Sequence changes in a minibinder against a MarR family protein

The target is a protein of the MarR family of transcriptional regulators, and the sequence used may cover only one domain.

Target sequence: MSNKNKAVSVAALRRHAPEELITFRVSVLSQLLARVVESSVSQELGLSSRQWRLLVILNRLGPSTSGQVAAATHLDHSQVSRASYELTEKGLIAMATDSGDRRRQLLSATEAGIALLRQGIVGSMARQDRLRSTLSDADYEAFGRVLAVLSDEAHAMLEEGRKPK

The site lies on the target's helices and mixes hydrophobic and charged side chains. The binder was a helical protein of 88 residues that met this surface with its first and fourth helices and its C-terminus.

Starting design: DELAIMIKVAIYYAIYGIHRAKTPEERREFERMKARFSEAAARIREVGEAGVSPAERRAMEALLEEWRASLREHGISEKEFLSRFLLS

Backbone model:
């Protein structure tokens, strides 16, 4: 009689494991790519992930209150306050009184902030070019088809979970 | 020069459209868009931004307006696309 038959071993799981999980593999790659972006932004632009996210989203929104920025970035008020202060110290954003309501303070990207966003476009293109260069045209096309199929199915699954009435 | 940068960004939008196209017609439209933007980018590499004639610049700006119209047709603003691009 084997005492090892009473416990699940890693070796036994590996011998009988099904195909590798789609969701797990996508999640791992997504996290790796997010780390690549964070590292590239830090090294090339000198910004933390929060600072970069705030600057990018503020440029999308236009002049905005810290509350509007918090909602759009999914950062809490203390995180927005710290990142805003740091970006202001770097001259990448500015705060100004709203001309339509002088009690409101609006954050906006400065010319230097916009110039850094332009540098960010170059960095994004370089990352895409590097990833693309590892794939044949056939593999790249297949990747696009697979992403589309899985995305459509995921939307359908979400709609099933949202069935009202 | 923002023209050169935006032409390169528009190439990535066209590639995105090619892989998600649901009909052969959509795929051909995005492939044509990719080809036209790639030709514009190659021209700028060849002569430099200062070497692009006013007529060529107007043609490239018109091409970017086609890209913006395509974004609108797909329910995406230019700034929304750029923010997704910048974060990836």
């Amino acid at each position: 009689m084997s005492n090892k038959n009473k416990a699940v071993s890693v070796a036994a799981l590996r011998r009988h494991a099904p195909e590798e999980l789609i969701t797990f593999r996508v999640s791992v790659l997504s996290q790796l790519l997010a780390r690549v972006v964070e590292s590239s932004v830090s090294q090339e632009l000198g910004l933390s992930s929060r600072q970069w996210r705030l600057l990018v989203i503020l440029n999308r929104l236009g002049p905005s209150t810290s509350g509007q920025v918090a909602a759009a970035t999914h950062l809490d008020h203390s995180q927005v306050s710290r990142a805003s202060y740091e970006l202001t110290e770097k001259g990448l954003i500015a705060m100004a009184t709203d001309s339509g309501d002088r009690r409101r303070q609006l954050l906006s990207a400065t010319e230097a902030g916009i110039a850094l966003l332009r540098q960010g476009i170059v960095g994004s293109m370089a990352r895409q070019d590097r990833l693309r260069s590892t794939l044949s045209d056939a593999d790249y096309e297949a990747f696009g088809r697979v992403l589309a199929v899985l995305s459509d199915e995921a939307h359908a699954m979400l709609e099933e979970g949202r069935k009202p009435k | 020069d923002e023209l050169a940068i935006m032409i390169k960004v528009a190439i990535y939008y066209a590639i995105y459209g090619i892989h998600r196209a649901k009909t052969p017609e959509e795929r051909r439209e995005f492939e044509r868009m990719k080809a036209r933007f790639s030709e514009a980018a190659a021209r700028i590499r060849e002569v430099g931004e200062a070497g692009v004639s006013p007529a060529e610049r107007r043609a490239m700006e018109a091409l970017l307006e086609e890209w913006r119209a395509s974004l609108r047709e797909h329910g995406i603003s230019e700034k929304e696309f750029l923010s997704r691009f910048l974060l990836s």

All structures and binding effects described here were computed, not measured. Each variant was made from the best design so far and compared with it, and changes were discarded unless noted as kept.

(1) In R27S+S88D, binder R27 had no steady target contact, while the terminal S88 made backbone hydrogen bonds to target S124 and R127. The pair was predicted to be very harmful. No reliable binding pose emerged, and the contacts did not reveal which change was responsible.

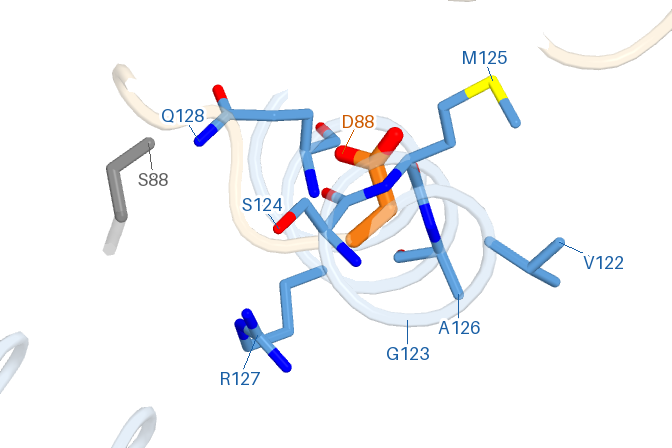
S88D, laid onto the earlier design's pose near target S124 and R127, with the old side chain gray, the new one orange and target residues blue. Each close-up shows one of several predicted models, with close polar atoms joined by dashes; only those that persist from model to model count as bonds in the text.

(2) K8L+S83D changed binder K8, which lay against target M125, and binder S83, which rested on target R60. The predicted effect was severely harmful, and the binder could not be placed with confidence. Leucine beside methionine and aspartate beside arginine seem reasonable pairings, so simple side-chain matching did not explain this.

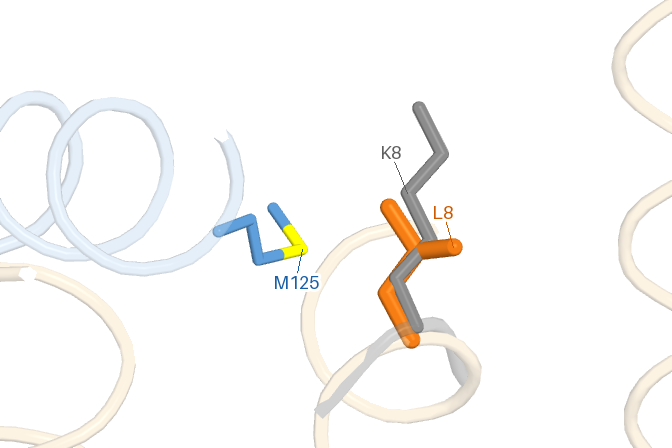
K8L, laid onto the earlier design's pose beside target M125.

(3) L86G removed a binder side chain nestled among target W52, V56, L117, G120 and I121, at a position whose backbone also bonded to W52. It was predicted to be very harmful. The pose became uncertain, probably because glycine left this hydrophobic pocket empty and loosened the end of helix 4.

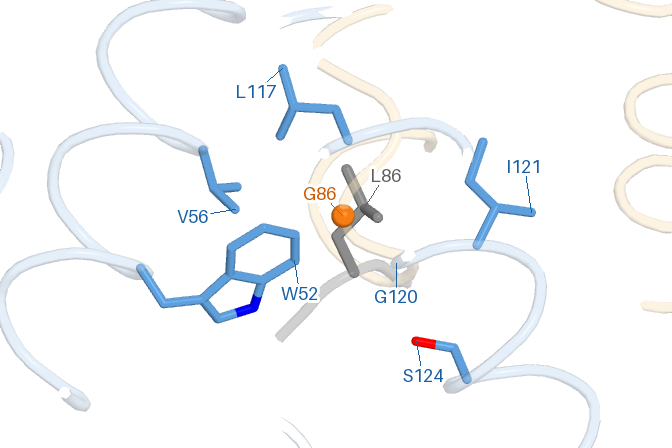
L86G, laid onto the earlier design's pose among target W52, V56, L117 and I121.

(4) K22F+S83D combined a change at binder K22, a loop residue without steady target contact, with one at S83, next to target R60. The prediction was again strongly harmful, with no dependable pose. Sharing S83D with variant 2 made that change a suspect, although it was never tried alone.

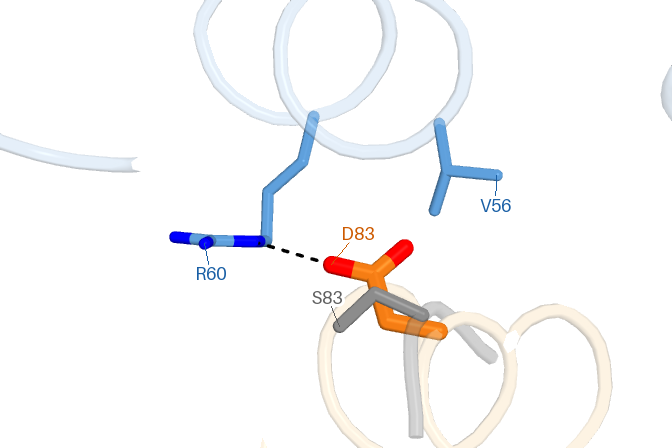
S83D near target V56 and R60.

(5) In E2Q+Y12V, binder E2 had formed a salt bridge with target R118, while binder Y12 lay on M125 and Q128 and hydrogen-bonded to D129. This variant was predicted to be harmful and gave no trustworthy pose. Losing either the charge or the long, hydroxyl-bearing side chain could have contributed.

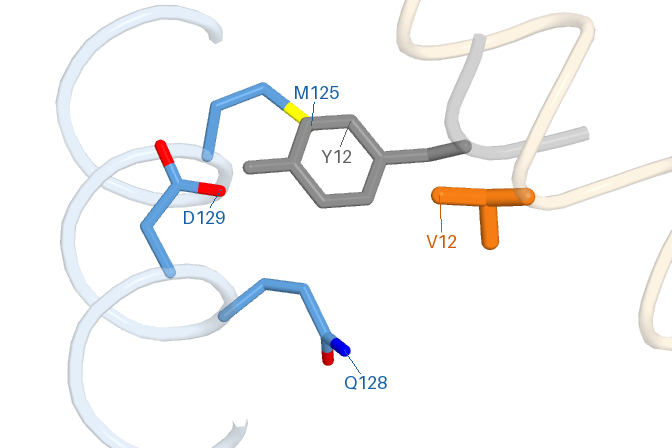
Y12V beside target M125, Q128 and D129.

(6) L86N replaced the binder leucine in the pocket lined by target W52, V56, L117 and I121. A large harmful effect was predicted, and no pose was convincing. Asparagine is close to leucine in size, but burying its polar amide among hydrophobic residues was probably costly.

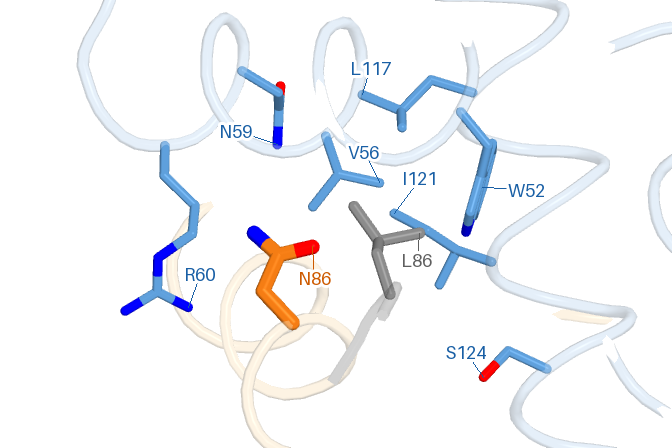
L86N among target W52, V56, L117 and I121.

(7) L86V shortened the same pocket leucine while keeping it hydrophobic. It too was predicted to be very harmful, leaving the pose unresolved. Valine has less reach and suits helices less well, so hydrophobicity alone was apparently not enough.

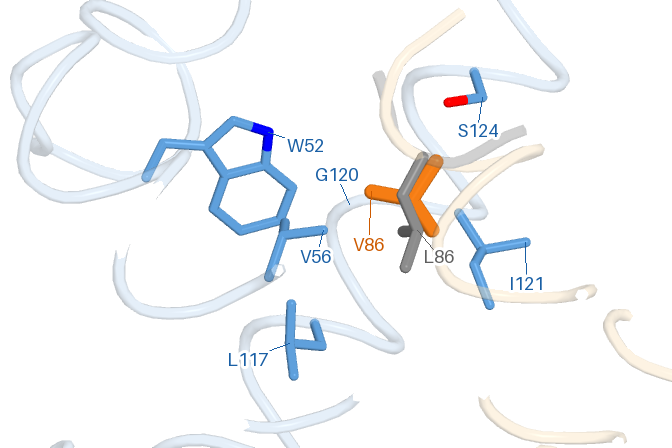
L86V among target W52, V56, L117 and I121.

(8) F85V changed a binder residue that lay across target I121, S124 and M125 and made a backbone hydrogen bond to S124. It was predicted to be very helpful and was kept. V85 retained the hydrogen bond but gave up the ring's packing. Elsewhere, binder K8 reached target D129, V9 met M125, and R20 bonded to the backbone of A148. Removing the bulky ring may have let helix 1 settle better against the target.

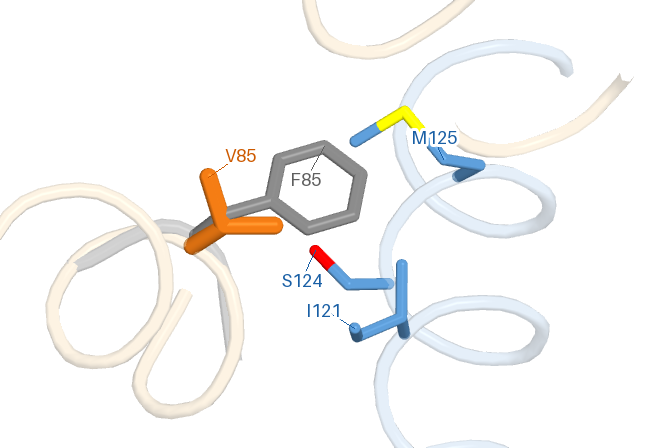
F85V beside target I121, S124 and M125.

(9) L86Y introduced an aromatic ring in place of the binder leucine held by target W52, V56, L117, G120 and I121. The change was predicted to be harmful. Tyrosine preserved the backbone bond to W52 and most of the packing, but lost contact with G120. Its larger, flatter shape probably fitted the pocket less well.

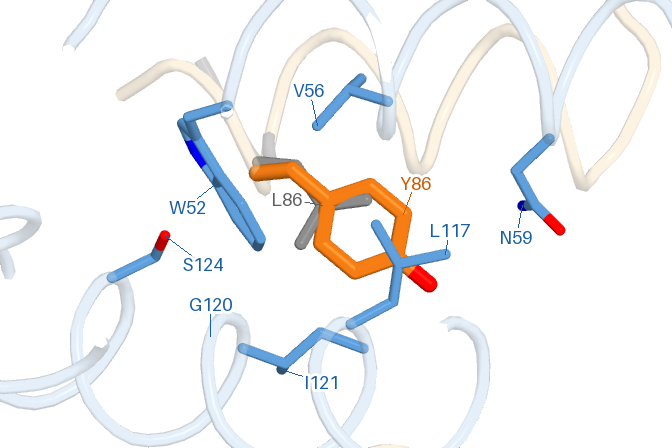
L86Y among target W52, V56, L117, G120 and I121.

(10) Y16G+R45E altered binder residues in helices 1 and 2, neither in steady contact with the target. Together they were predicted to be helpful, and both were kept. Neither new residue made a steady contact, and binder R20 lost its bond to target A148 and a salt bridge with D152. The contacts did not explain the gain.

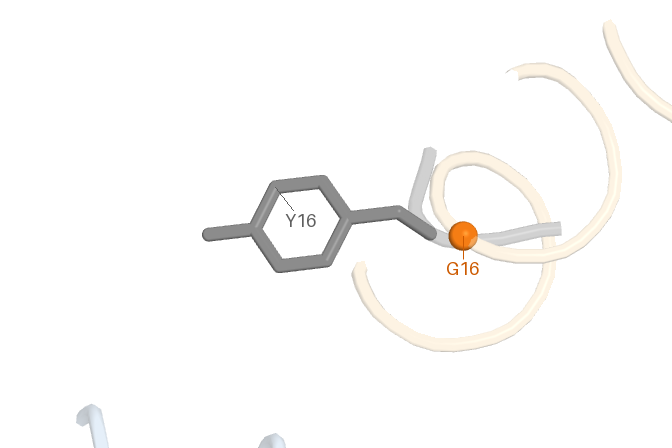
Y16G, with no target residue close enough to be drawn.

(11) Y12Q+H19L changed binder Y12, which touched target M125, Q128 and D129, and binder H19, which by then bonded to E141 and rested on G144. The predicted result was harmful. Q12 held only M125 and L19 only G144, while the binder's K8 and I15 lost their packing on D129 and Y140. Giving up both hydrogen bonds to acidic residues may have loosened helix 1.

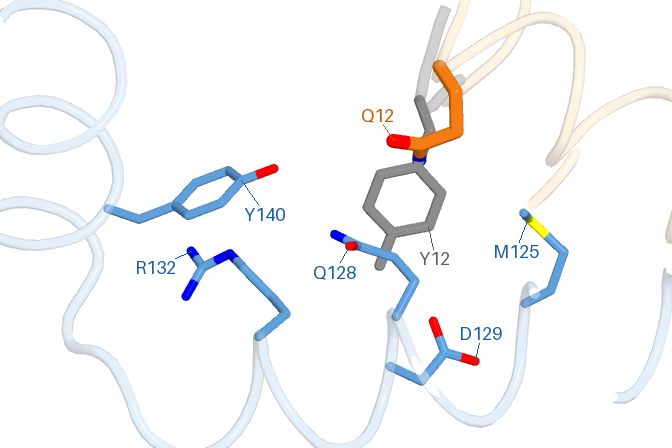
Y12Q near target M125, Q128 and D129.

(12) R20E reversed the charge of a binder residue that now only grazed target A148. It was predicted to be harmless but no improvement, and was not kept. E20 was equally peripheral, which probably explained the tolerance. Binder I5 gained contact with target I121, and L87 lost contact with R53.

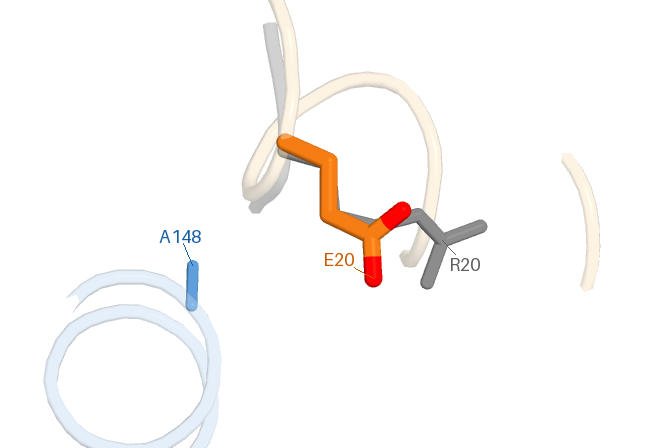
R20E near target A148.

(13) In I15D+H19G, binder I15 had leaned on target Y140, and H19 had contacted E141 and G144. The combination was predicted to be helpful and became the best design so far. D15 stayed against Y140 and added a salt bridge with R132, while G19 formed a backbone-to-backbone hydrogen bond with R145. Helix 1 exchanged some packing contacts, and binder Y12 gained a bond to the M125 backbone. Charge pairing and the closer approach allowed by glycine may both have helped.

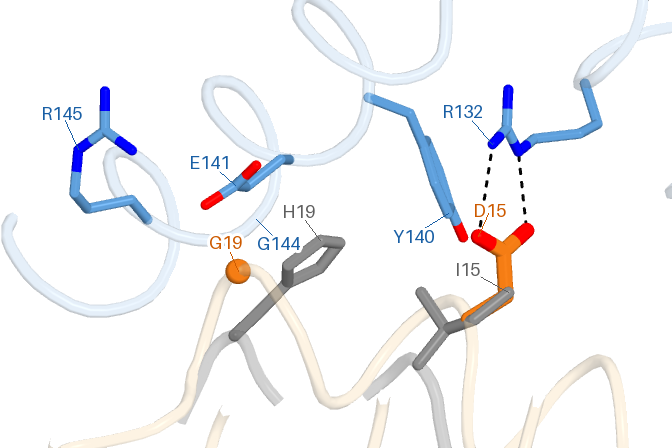
I15D and H19G near target R132, Y140, E141, G144 and R145.

(14) V85H+L86Y changed binder V85, now against target I121, and the pocket residue L86, both of which made backbone bonds to S124. The pair was predicted to be harmful. H85 added a hydrogen bond to S124 but left I121, and Y86 lost its backbone bond to S124. Since L86Y had been unfavorable alone, the histidine's share was unclear.

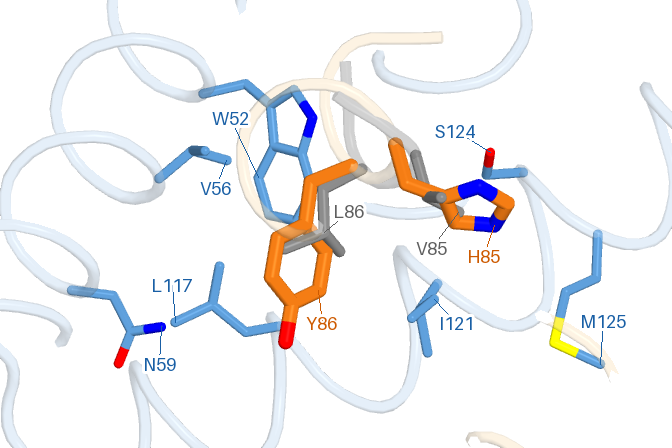
V85H and L86Y near target W52, V56, I121 and S124.

(15) In Y12F+K79H, binder Y12 had hydrogen-bonded to target D129 and the M125 backbone, while binder K79 only brushed R60. A strongly harmful effect was predicted. F12 still lay on M125 and Q128 but made neither bond, binder G19 lost its bond to R145, and H79 settled against R60. The missing hydroxyl was a plausible cause, though K79H could not be excluded.

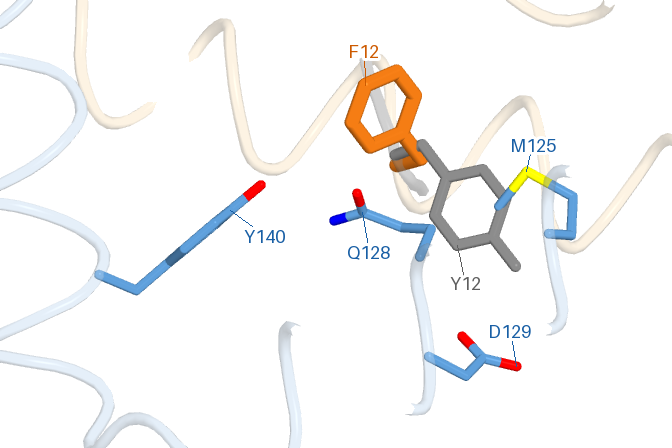
Y12F near target M125, Q128 and D129.

(16) D15N neutralized the binder aspartate that paired with target R132 and touched Y140. This was predicted to be harmful. N15 kept the Y140 contact without the salt bridge, and binder Y12 lost its bond to the M125 backbone. Because the two side chains are nearly the same shape, the negative charge was probably what mattered.

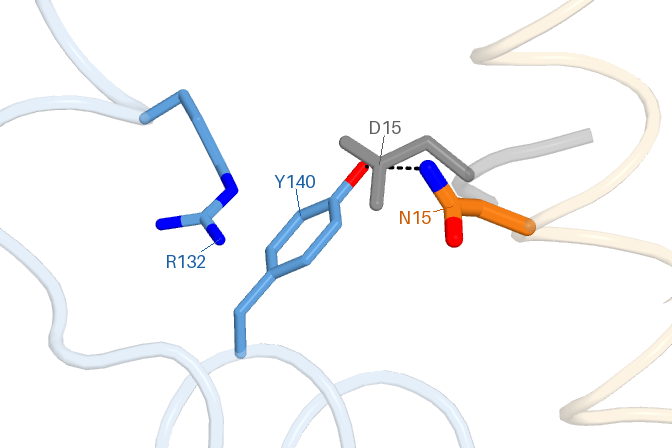
D15N beside target R132 and Y140.

(17) I5S+D15S replaced binder I5, which rested on target I121 and M125, and D15, the partner of R132 and Y140. The prediction was for a harmful effect. S5 kept both neighbors and added V122, but S15 made no steady contact and binder Y12 lost both hydrogen bonds. Loss of the salt bridge fitted variant 16, although I5S may also have contributed.

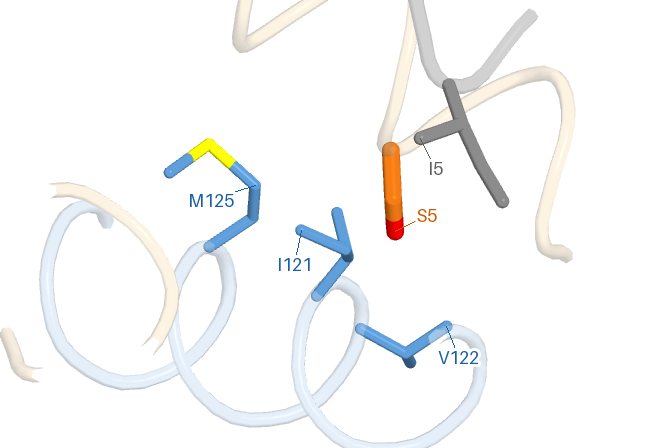
I5S beside target I121, V122 and M125.

(18) Y12R+K79V changed the binder tyrosine spanning target M125, Q128 and D129, along with the lysine just touching R60. It was predicted to be very harmful. R12 touched only Q128 and formed no salt bridge with D129, while V79 lay against R60. Binder V85 also lost I121, and L86 its bond to S124. Arginine apparently could not stand in for tyrosine, though the two changes were not separated.

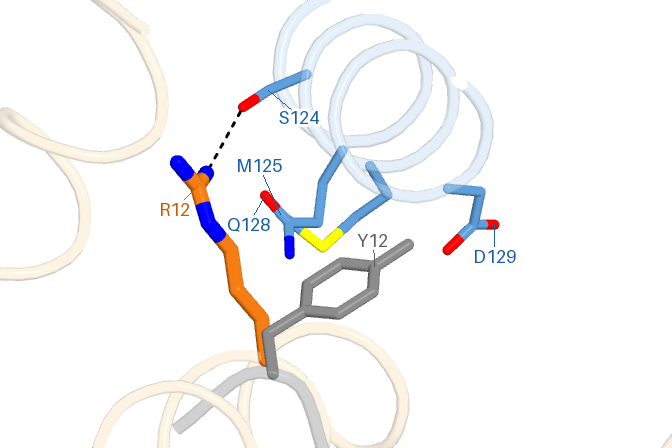
Y12R near target M125, Q128 and D129.

The best design overall was variant 13, carrying I15D+Y16G+H19G+R45E+F85V. It had a confidently modelled interface and was predicted to bind far better than the starting design.

Final design: DELAIMIKVAIYYADGGIGRAKTPEERREFERMKARFSEAAARIEEVGEAGVSPAERRAMEALLEEWRASLREHGISEKEFLSRVLLS

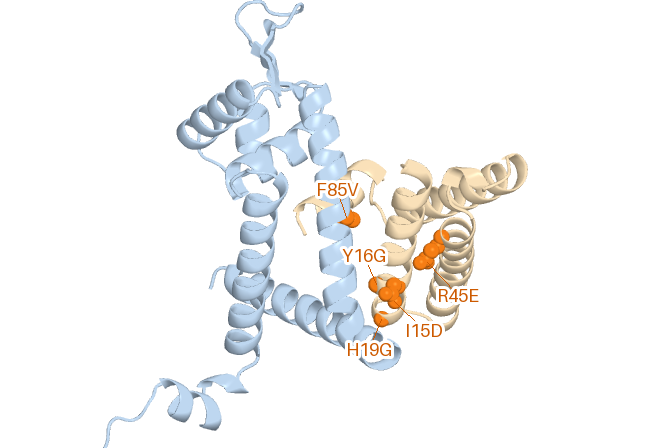
The final complex, with the target pale blue, the binder pale orange and side chains that differ from the start as orange spheres.

The predictions favored leucine at binder position 86, filling the pocket of target W52, V56, L117 and I121; glycine, asparagine, valine and tyrosine all fared worse. At position 85 they preferred compact valine to phenylalanine, with the backbone bonded to target S124. Binder L87 against R53 and V56, and the S88 backbone against R127, completed this end of the interface.

Along helix 1, the predictions favored a negative charge at position 15, facing target R132, over neutral asparagine. They also supported tyrosine at position 12, lying on M125 and Q128 and bonding to D129, although every replacement came with a second change. Glycines at 16 and 19 and glutamate at 45 were supported only as parts of pairs, and position 20 tolerated either charge. On this evidence, a binder should avoid resizing L86, a bulky ring at 85 and neutralizing D15, and should treat replacing Y12 or placing aspartate at 83 with caution.